# Reviewing a minibinder against a Maritimibacter head-tail connector protein

The starting design is a 63-residue helical minibinder that lays its first and third helices against a largely hydrophobic patch on a head-tail connector protein from Maritimibacter. All structures and binding outcomes described here come from computation, and none has been measured.

Target sequence: MNLSLVAPAAGELISVEDMKTHLRVLEEHEDELIEGYVRAAVGHLDGPNGYLGRCLLNAEWRLSVAAWSGRVALPLVDVSEVAVGYVDTEGEAQTVDPVYYDLVDDSGRVWVQFRSAFAYPSLDADLPRPVSVTFTAGFGDTAEDVPMPIVQSARLLAAHFYQNREAVAGGAMAAIPLGVQTMCAPFRRNFV

Starting binder: RRRNGMTREEFEEFKKRMKELFEMYDDLEENGELEDVFSEEEREEVFEMREFYEEMVEEFENQ

Predicted starting complex, target first:
């Protein structure tokens, strides 16, 4: 099973201007630096390997699997825009008509369920993962779709990096700030 | 069903966790133990969190 990023989020969670307002910085000569800290903060929170274990803004992902099954479990939550594809016996990429499957979300378990009418096509025998599920994961396309406590956590984390930039430049990272832990806790993907 | 990017269930969990932090913070402050547990940066974070909390709760409940 292989998960890959197809397209990163197109929008911004926090603009440089929003972040400068939060920091009370009026000068323009630090804009690039502040943008870097915002990106670092968002990068700590966002994605399947981030602090939350989920995508913030909508990004496009692809899961590749070795064979057909009645269900294909997806390794992310907040899933939409699902498209199933495969490589046929002639090595050509094909798509499955969406009438043959459904996206199911059951208490944070997300899978693609194939309908009984779907006759599984033959697959390229020379490919290790010829079946693909391409999907969107995230709270939405804009910052307004993201839980406000998460957006505030990202601002707080970026401010932490800005205020402690000597430590960050030295390569040492402190534990996630208390405010980030507290405000993000309700939204963290819980695995046991 | 979502407001401020949250469901009602997510909002209630957020409120619960924030209230627990604020209550612990206030108890430590009353007992003179605040600086033993919270760094200066953390104390500033709690001040900002409290302001954010009050505004966000009012917006969620009233709009």
């Amino acid at each position: 099973m292989n998960l890959s990023l197809v397209a990163p989020a197109a929008g911004e969670l926090i603009s440089v201007e929003d972040m400068k307002t939060h920091l009370r910085v009026l000068e323009e000569h630090e804009d690039e630096l502040i943008e870097g800290y915002v990106r670092a903060a968002v990068g700590h929170l966002d994605g399947p390997n981030g602090y939350l274990g989920r995508c913030l803004l909508n990004a496009e992902w692809r899961l590749s699997v070795a064979a057909w099954s009645g269900r294909v479990a997806l390794p992310l939550v907040d899933v939409s825009e699902v498209a199933v594809g495969y490589v046929d016996t002639e090595g050509e990429a094909q798509t499955v008509d969406p009438v043959y499957y459904d996206l199911v979300d059951d208490s944070g378990r997300v899978w693609v369920q194939f309908r009984s009418a779907f006759a599984y096509p033959s697959l390229d025998a020379d490919l290790p993962r010829p079946v693909s599920v391409t999907f969107t994961a995230g709270f939405g396309d804009t910052a307004e779709d993201v839980p406000m406590p998460i957006v505030q956590s990202a601002r707080l984390l970026a401010a932490h990096f800005y205020q402690n930039r000597e430590a960050v430049a030295g390569g040492a990272m402190a534990a996630i700030p208390l405010g980030v832990q507290t405000m993000c806790a309700p939204f963290r993907r819980n695995f046991v | 069903r979502r407001r401020n990017g949250m469901t009602r269930e997510e909002f209630e969990e957020f409120k619960k966790r924030m209230k627990e932090l604020f209550e612990m913070y206030d108890d430590l402050e009353e007992n003179g133990e605040l600086e033993d547990v919270f760094s200066e940066e953390e104390r500033e974070e709690v001040f900002e969190m409290r302001e954010f909390y009050e505004e966000m709760v009012e917006e969620f409940e009233n709009q």

The binder's F14, M18, M49 and F52 gather around target M183, while its L21, F38 and E42 meet target L178. Near the binder's N-terminus, N4 forms a backbone hydrogen bond with target M148, and M6 rests against target P147, P149 and F187. In the third helix, E41 hydrogen-bonds to target H160, and E45 to the backbone of target G179.

Every swap is in the binder. Each trial is compared with the baseline, the best design up to that point, and its swaps carry forward only if it improves on it.

## Trial 1: E13A and E42K

Both swaps are predicted to be tolerated. The binder's E13 lies against target P186 and its E42 against target L178, whereas the replacements only graze them. Glutamate's charge offers little to these nonpolar partners, which may explain why neither is missed.

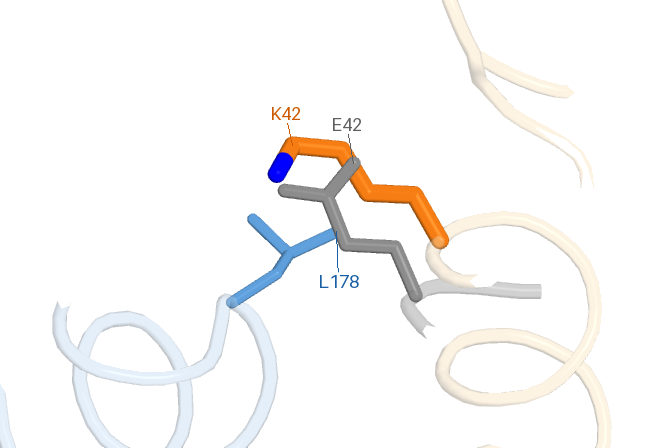
E42K beside target L178, with the old side chain in gray, the new one in orange and target residues in blue. Only one of the repeated predictions is pictured each time, with dashes for its possible hydrogen bonds; the text counts only contacts that most of the models share.

## Trial 2: M18V and F47K

By the model, this design is about as likely to bind as the baseline. The shorter valine gives up methionine's contact with target M183 and just brushes target T182. Binder position 47 makes no lasting contact as either residue.

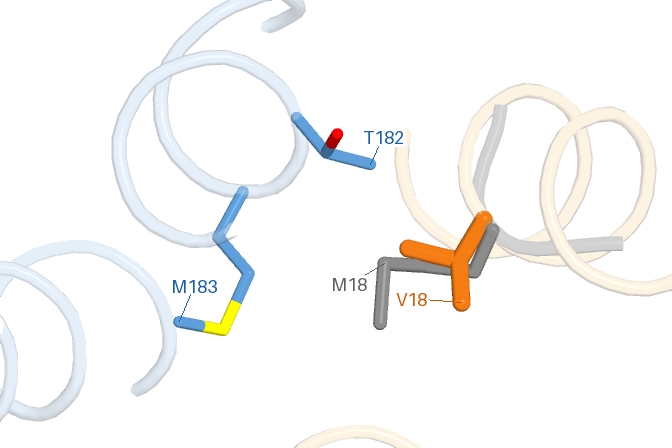
M18V with target T182 and M183.

## Trial 3: N4R and R17Y

Predicted binding is essentially unchanged. The binder's R4 keeps the hydrogen bond to target M148, which uses only backbone atoms, and its Y17 covers target A185 and P186 as arginine does. The preserved contacts probably account for the tolerance.

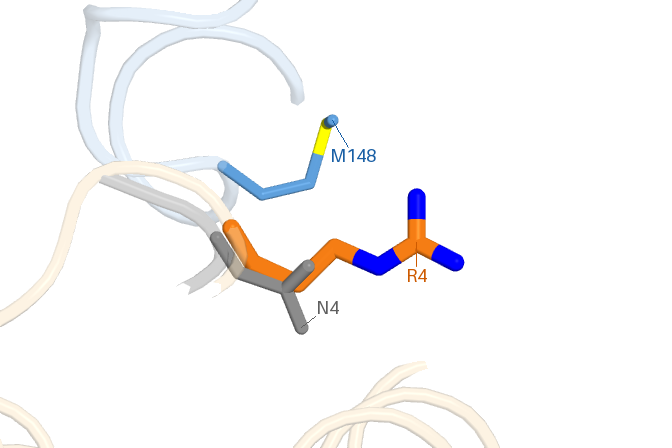
N4R next to target M148.

## Trial 4: R2K and E48A

These swaps are predicted to be neutral. Arginine and lysine at binder position 2 both merely skim the target near F139, and A48 drops a faint contact with target H22. Neither original residue has much to lose.

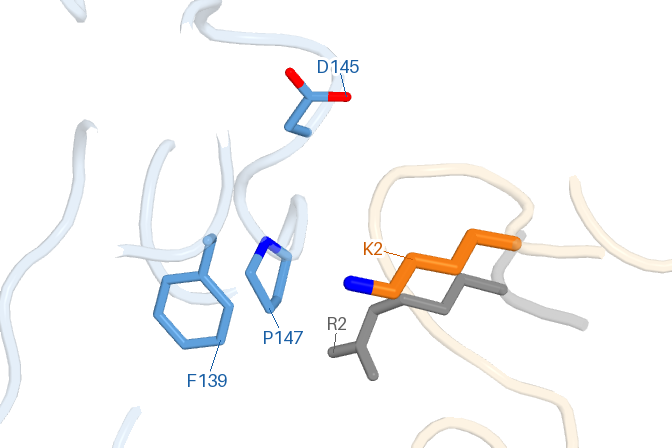
R2K near target F139, D145 and P147.

## Trial 5: G5V and E45V

This pair is predicted to be damaging, so the starting design remains the baseline. The binder's V45 loses the hydrogen bond to target G179 and hardly reaches target L156. In the binder's N-terminal loop, V5 leaves the target, and N4 loses its backbone bond to target M148. Valine may be too short at one site and too restrictive a replacement for glycine at the other.

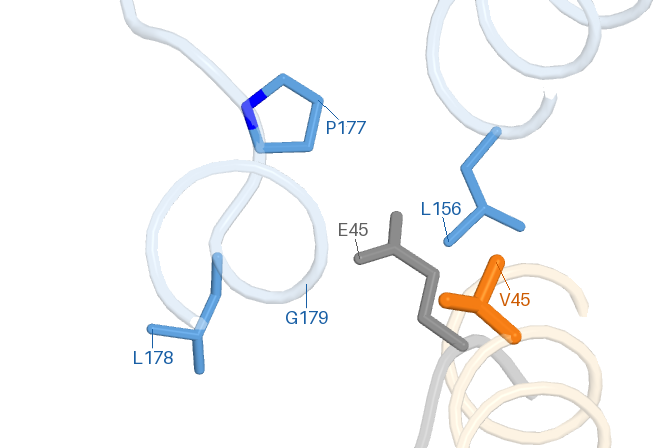
E45V with target L156, P177, L178 and G179.

## Trial 6: R2A and E13V

The model finds binding neither more nor less likely. The binder's A2 has no stable contact, and position 13 trades target P186 for target F191. Valine is a reasonable partner for that aromatic ring, but several contacts shift elsewhere and no net benefit emerges.

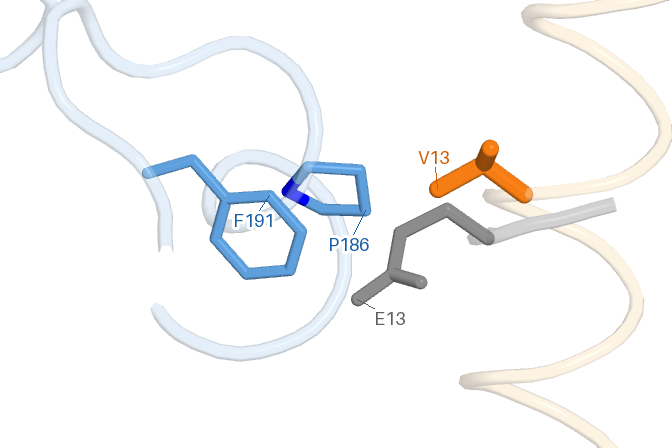
E13V with target P186 and F191.

## Trial 7: E48W and M56Q

The two swaps are predicted to be tolerated, without advantage. Where the binder's E48 only grazes target H22, tryptophan spreads across target H22, Q152, L156 and M183. Its Q56 still meets target M148, but its F14 loses target M183. A broader footprint at one position need not improve the whole design.

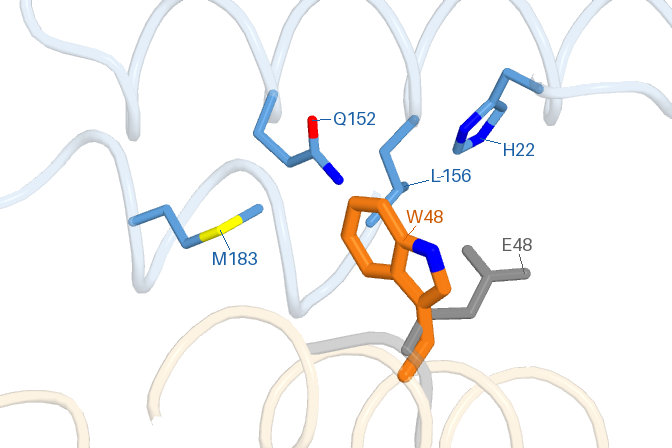
E48W among target H22, Q152, L156 and M183.

## Trial 8: V46T and F52Y

This design is predicted to bind much more weakly. The binder's F52 nestles among target M148, P149, Q152 and M183; tyrosine gains a hydrogen bond to the M148 backbone but loses P149. Its hydroxyl may displace the ring in a snug site. The binder's T46 also gives up a light touch on target L178, and its E45 loses the bond to target G179, so the cause is not isolated.

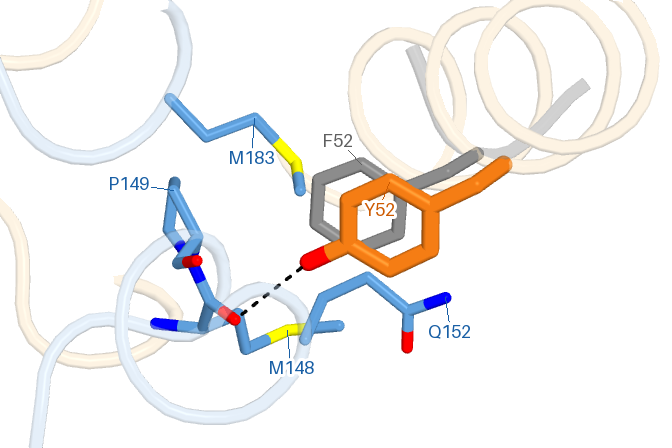
F52Y with target M148, P149, Q152 and M183.

## Trial 9: E48I and F52I

By the model, binding becomes less likely. The binder's I52 keeps target Q152 and M183 but loses M148 and P149, and its I48 makes no lasting contact. Since position 48 accepts alanine and tryptophan in earlier trials, losing the ring at 52 is the likelier cause.

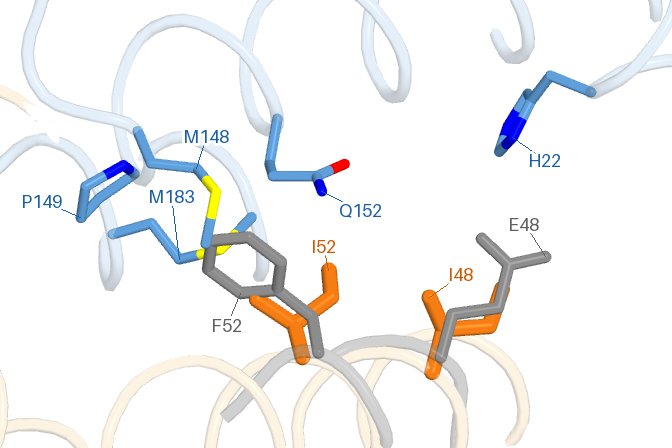
F52I and E48I with target H22, M148, P149, Q152 and M183.

## Trial 10: L21F and E41S

The pair is predicted to be advantageous and becomes the new baseline. The binder's F21 meets target L178 and T182 as leucine does, with a broader hydrophobic face, while its S41 gives up the hydrogen bond to target H160. Elsewhere, binder G5 gains a backbone bond to target E144 and binder F14 reaches target F187, though binder E10, E13 and R17 lose contacts. The larger ring may fit better, but neither swap is tested alone.

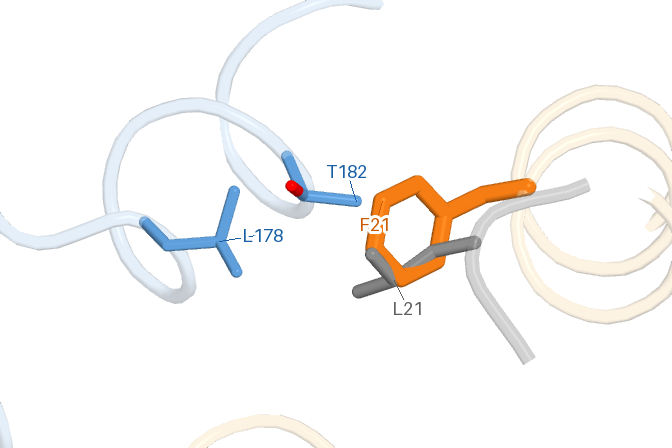
L21F against target L178 and T182.

## Trial 11: F21T and E45V

Against the new baseline, these swaps are predicted to weaken binding. The binder's T21 hydrogen-bonds to target T182 but no longer covers target L178. Its V45 loses glutamate's contact with target P177 and the bonds to the backbone of target L178 and G179. Both replacements seem too short to hold this stretch of the target.

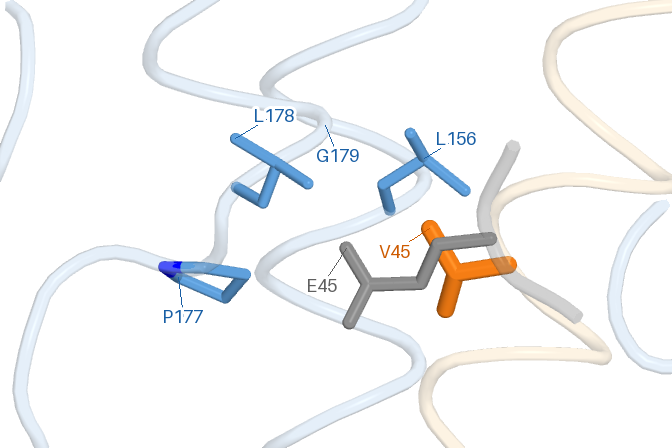
E45V with target L156, P177, L178 and G179.

## Trial 12: M18V and E45M

Predicted binding stays about level, so neither swap is carried forward. The binder's M45 exchanges glutamate's hydrogen bonds for contact with target L156, H160, P177 and V180, a mostly nonpolar cluster suited to a long, flexible side chain. Its V18 largely withdraws from target T182 and M183. A gain and a loss may cancel, or both may be small.

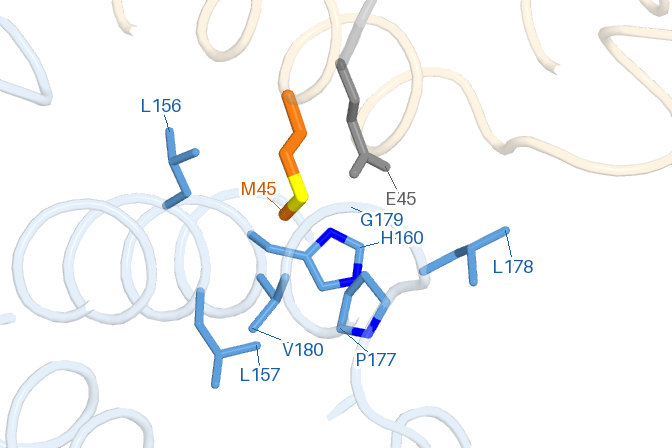
E45M with target L156, L157, H160, P177, L178, G179 and V180.

## Trial 13: F52V and E59F

The model makes this design far less likely to bind. Of phenylalanine's partners, the binder's V52 retains only target Q152, and binder M49 also loses target M183. The new F59 settles against target M148, which glutamate only brushes, but this apparently cannot make up for an underfilled site at 52.

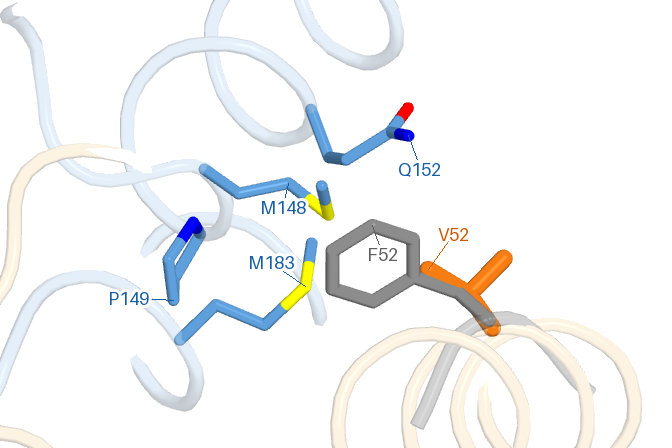
F52V with target M148, P149, Q152 and M183.

## Trial 14: F38D and M49L

Together these are predicted to be severely damaging. The binder's D38 abandons target L178, replacing a hydrophobic ring with a small charged group, and binder E42 loses L178 too. Its L49 keeps target G179 and M183 while trading T182 for L156. Uncovering target L178 looks the likelier cause, though the leucine may contribute.

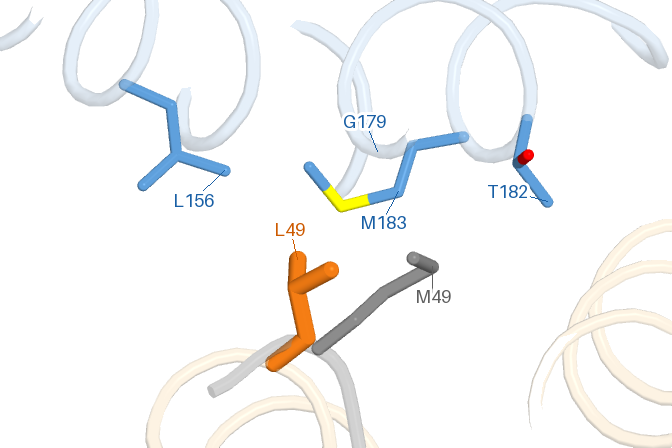
M49L with target L156, G179, T182 and M183.

## Trial 15: F21Q and E59W

Much weaker binding is predicted. The binder's Q21 stays beside target T182 but loses target L178, and its W59 makes no stable contact in place of glutamate's faint one with target M148. Binder R2 also comes close to target R54, a like charge. Lost hydrophobic cover at position 21 is again a plausible cause.

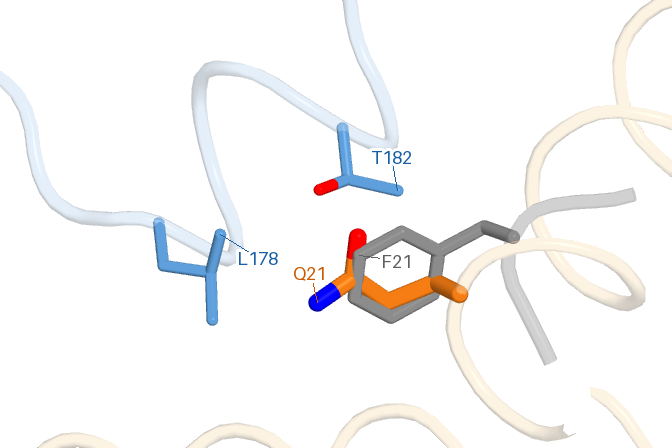
F21Q with target L178 and T182.

## Trial 16: F21E and F52L

This design is far less likely to bind, by the model. The binder's E21 keeps target T182 but loses L178, and its L52 leaves all of phenylalanine's partners for target L156. Other changes at both positions accompany earlier setbacks, so both swaps probably contribute.

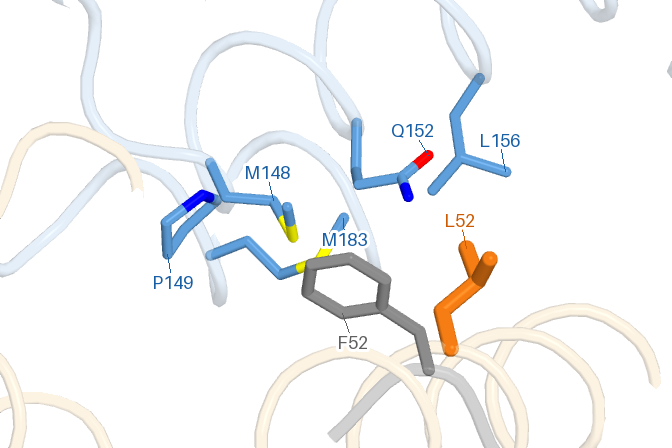
F52L with target M148, P149, Q152, L156 and M183.

## Trial 17: F14W and E45M

The pair is predicted to bind more tightly, and both swaps are kept. The binder's W14 retains phenylalanine's contacts with target P149, M183 and F187 and adds a hydrogen bond to the M183 backbone, which tryptophan's ring NH can donate. Its M45 replaces glutamate's hydrogen bonds with close contact along target L156, H160, P177, G179 and V180. E45M brings no net gain in trial 12, which hints at a role for tryptophan, but M18V clouds that comparison.

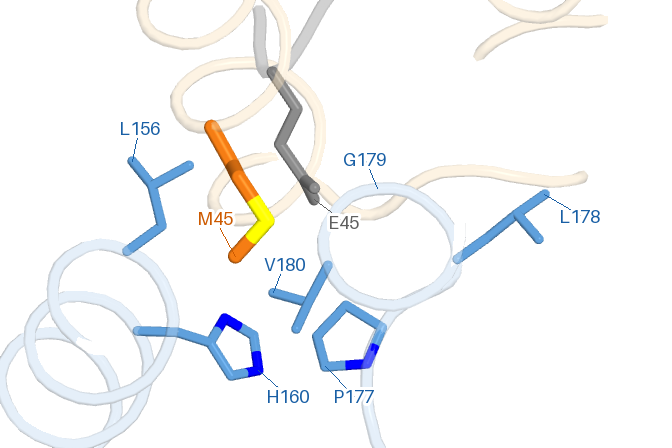
E45M with target L156, H160, P177, L178, G179 and V180.

## The resulting design

The best design comes from trial 17 and carries F14W, L21F, E41S and E45M. It is predicted to bind more tightly than the start, with a confidently modelled interface. In this structure, the binder's S41 hydrogen-bonds to target H160 and N164, and its E48 to target H22.

Final binder: RRRNGMTREEFEEWKKRMKEFFEMYDDLEENGELEDVFSESEREMVFEMREFYEEMVEEFENQ

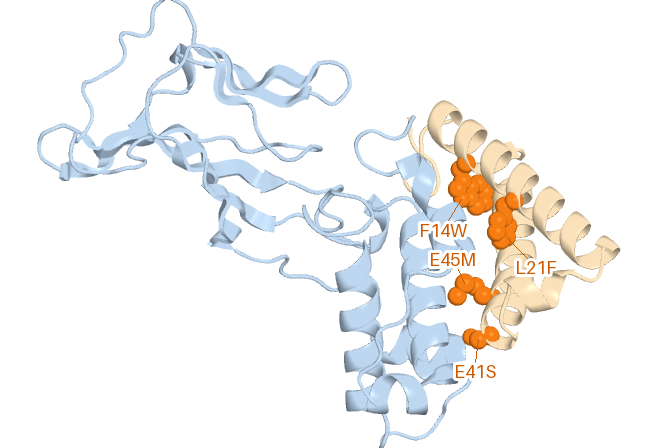
The final complex, with the target in pale blue, the binder in pale orange and the side chains that differ from the start as orange spheres.

## What this target wants from a binder

The predictions favor large hydrophobic side chains along the target surface running from M148 and P149 past M183 to L178. Phenylalanine at binder position 52 has the strongest support, as every design with tyrosine, isoleucine, valine or leucine there is predicted to bind more weakly. Target L178 appears to need nonpolar cover, supplied by binder F21 and F38, so avoid polar or charged replacements at those positions.

At binder position 14, the favored design has tryptophan, combining ring contact with a hydrogen bond to the target backbone. Position 45 seems to need reach, which methionine or glutamate provides and valine lacks. Binder M49 is worth keeping beside target M183, and G5 in the loop beside N4's backbone bond, since each is replaced only in a design that fares worse.

Binder positions 2, 4, 13, 17, 18, 42, 47, 48 and 56 accept at least one substitution with little predicted effect. Because all swaps come in pairs, these preferences are inferences, but the predictions consistently disfavor giving up the aromatic contacts at 21 and 52, even in exchange for a new hydrogen bond.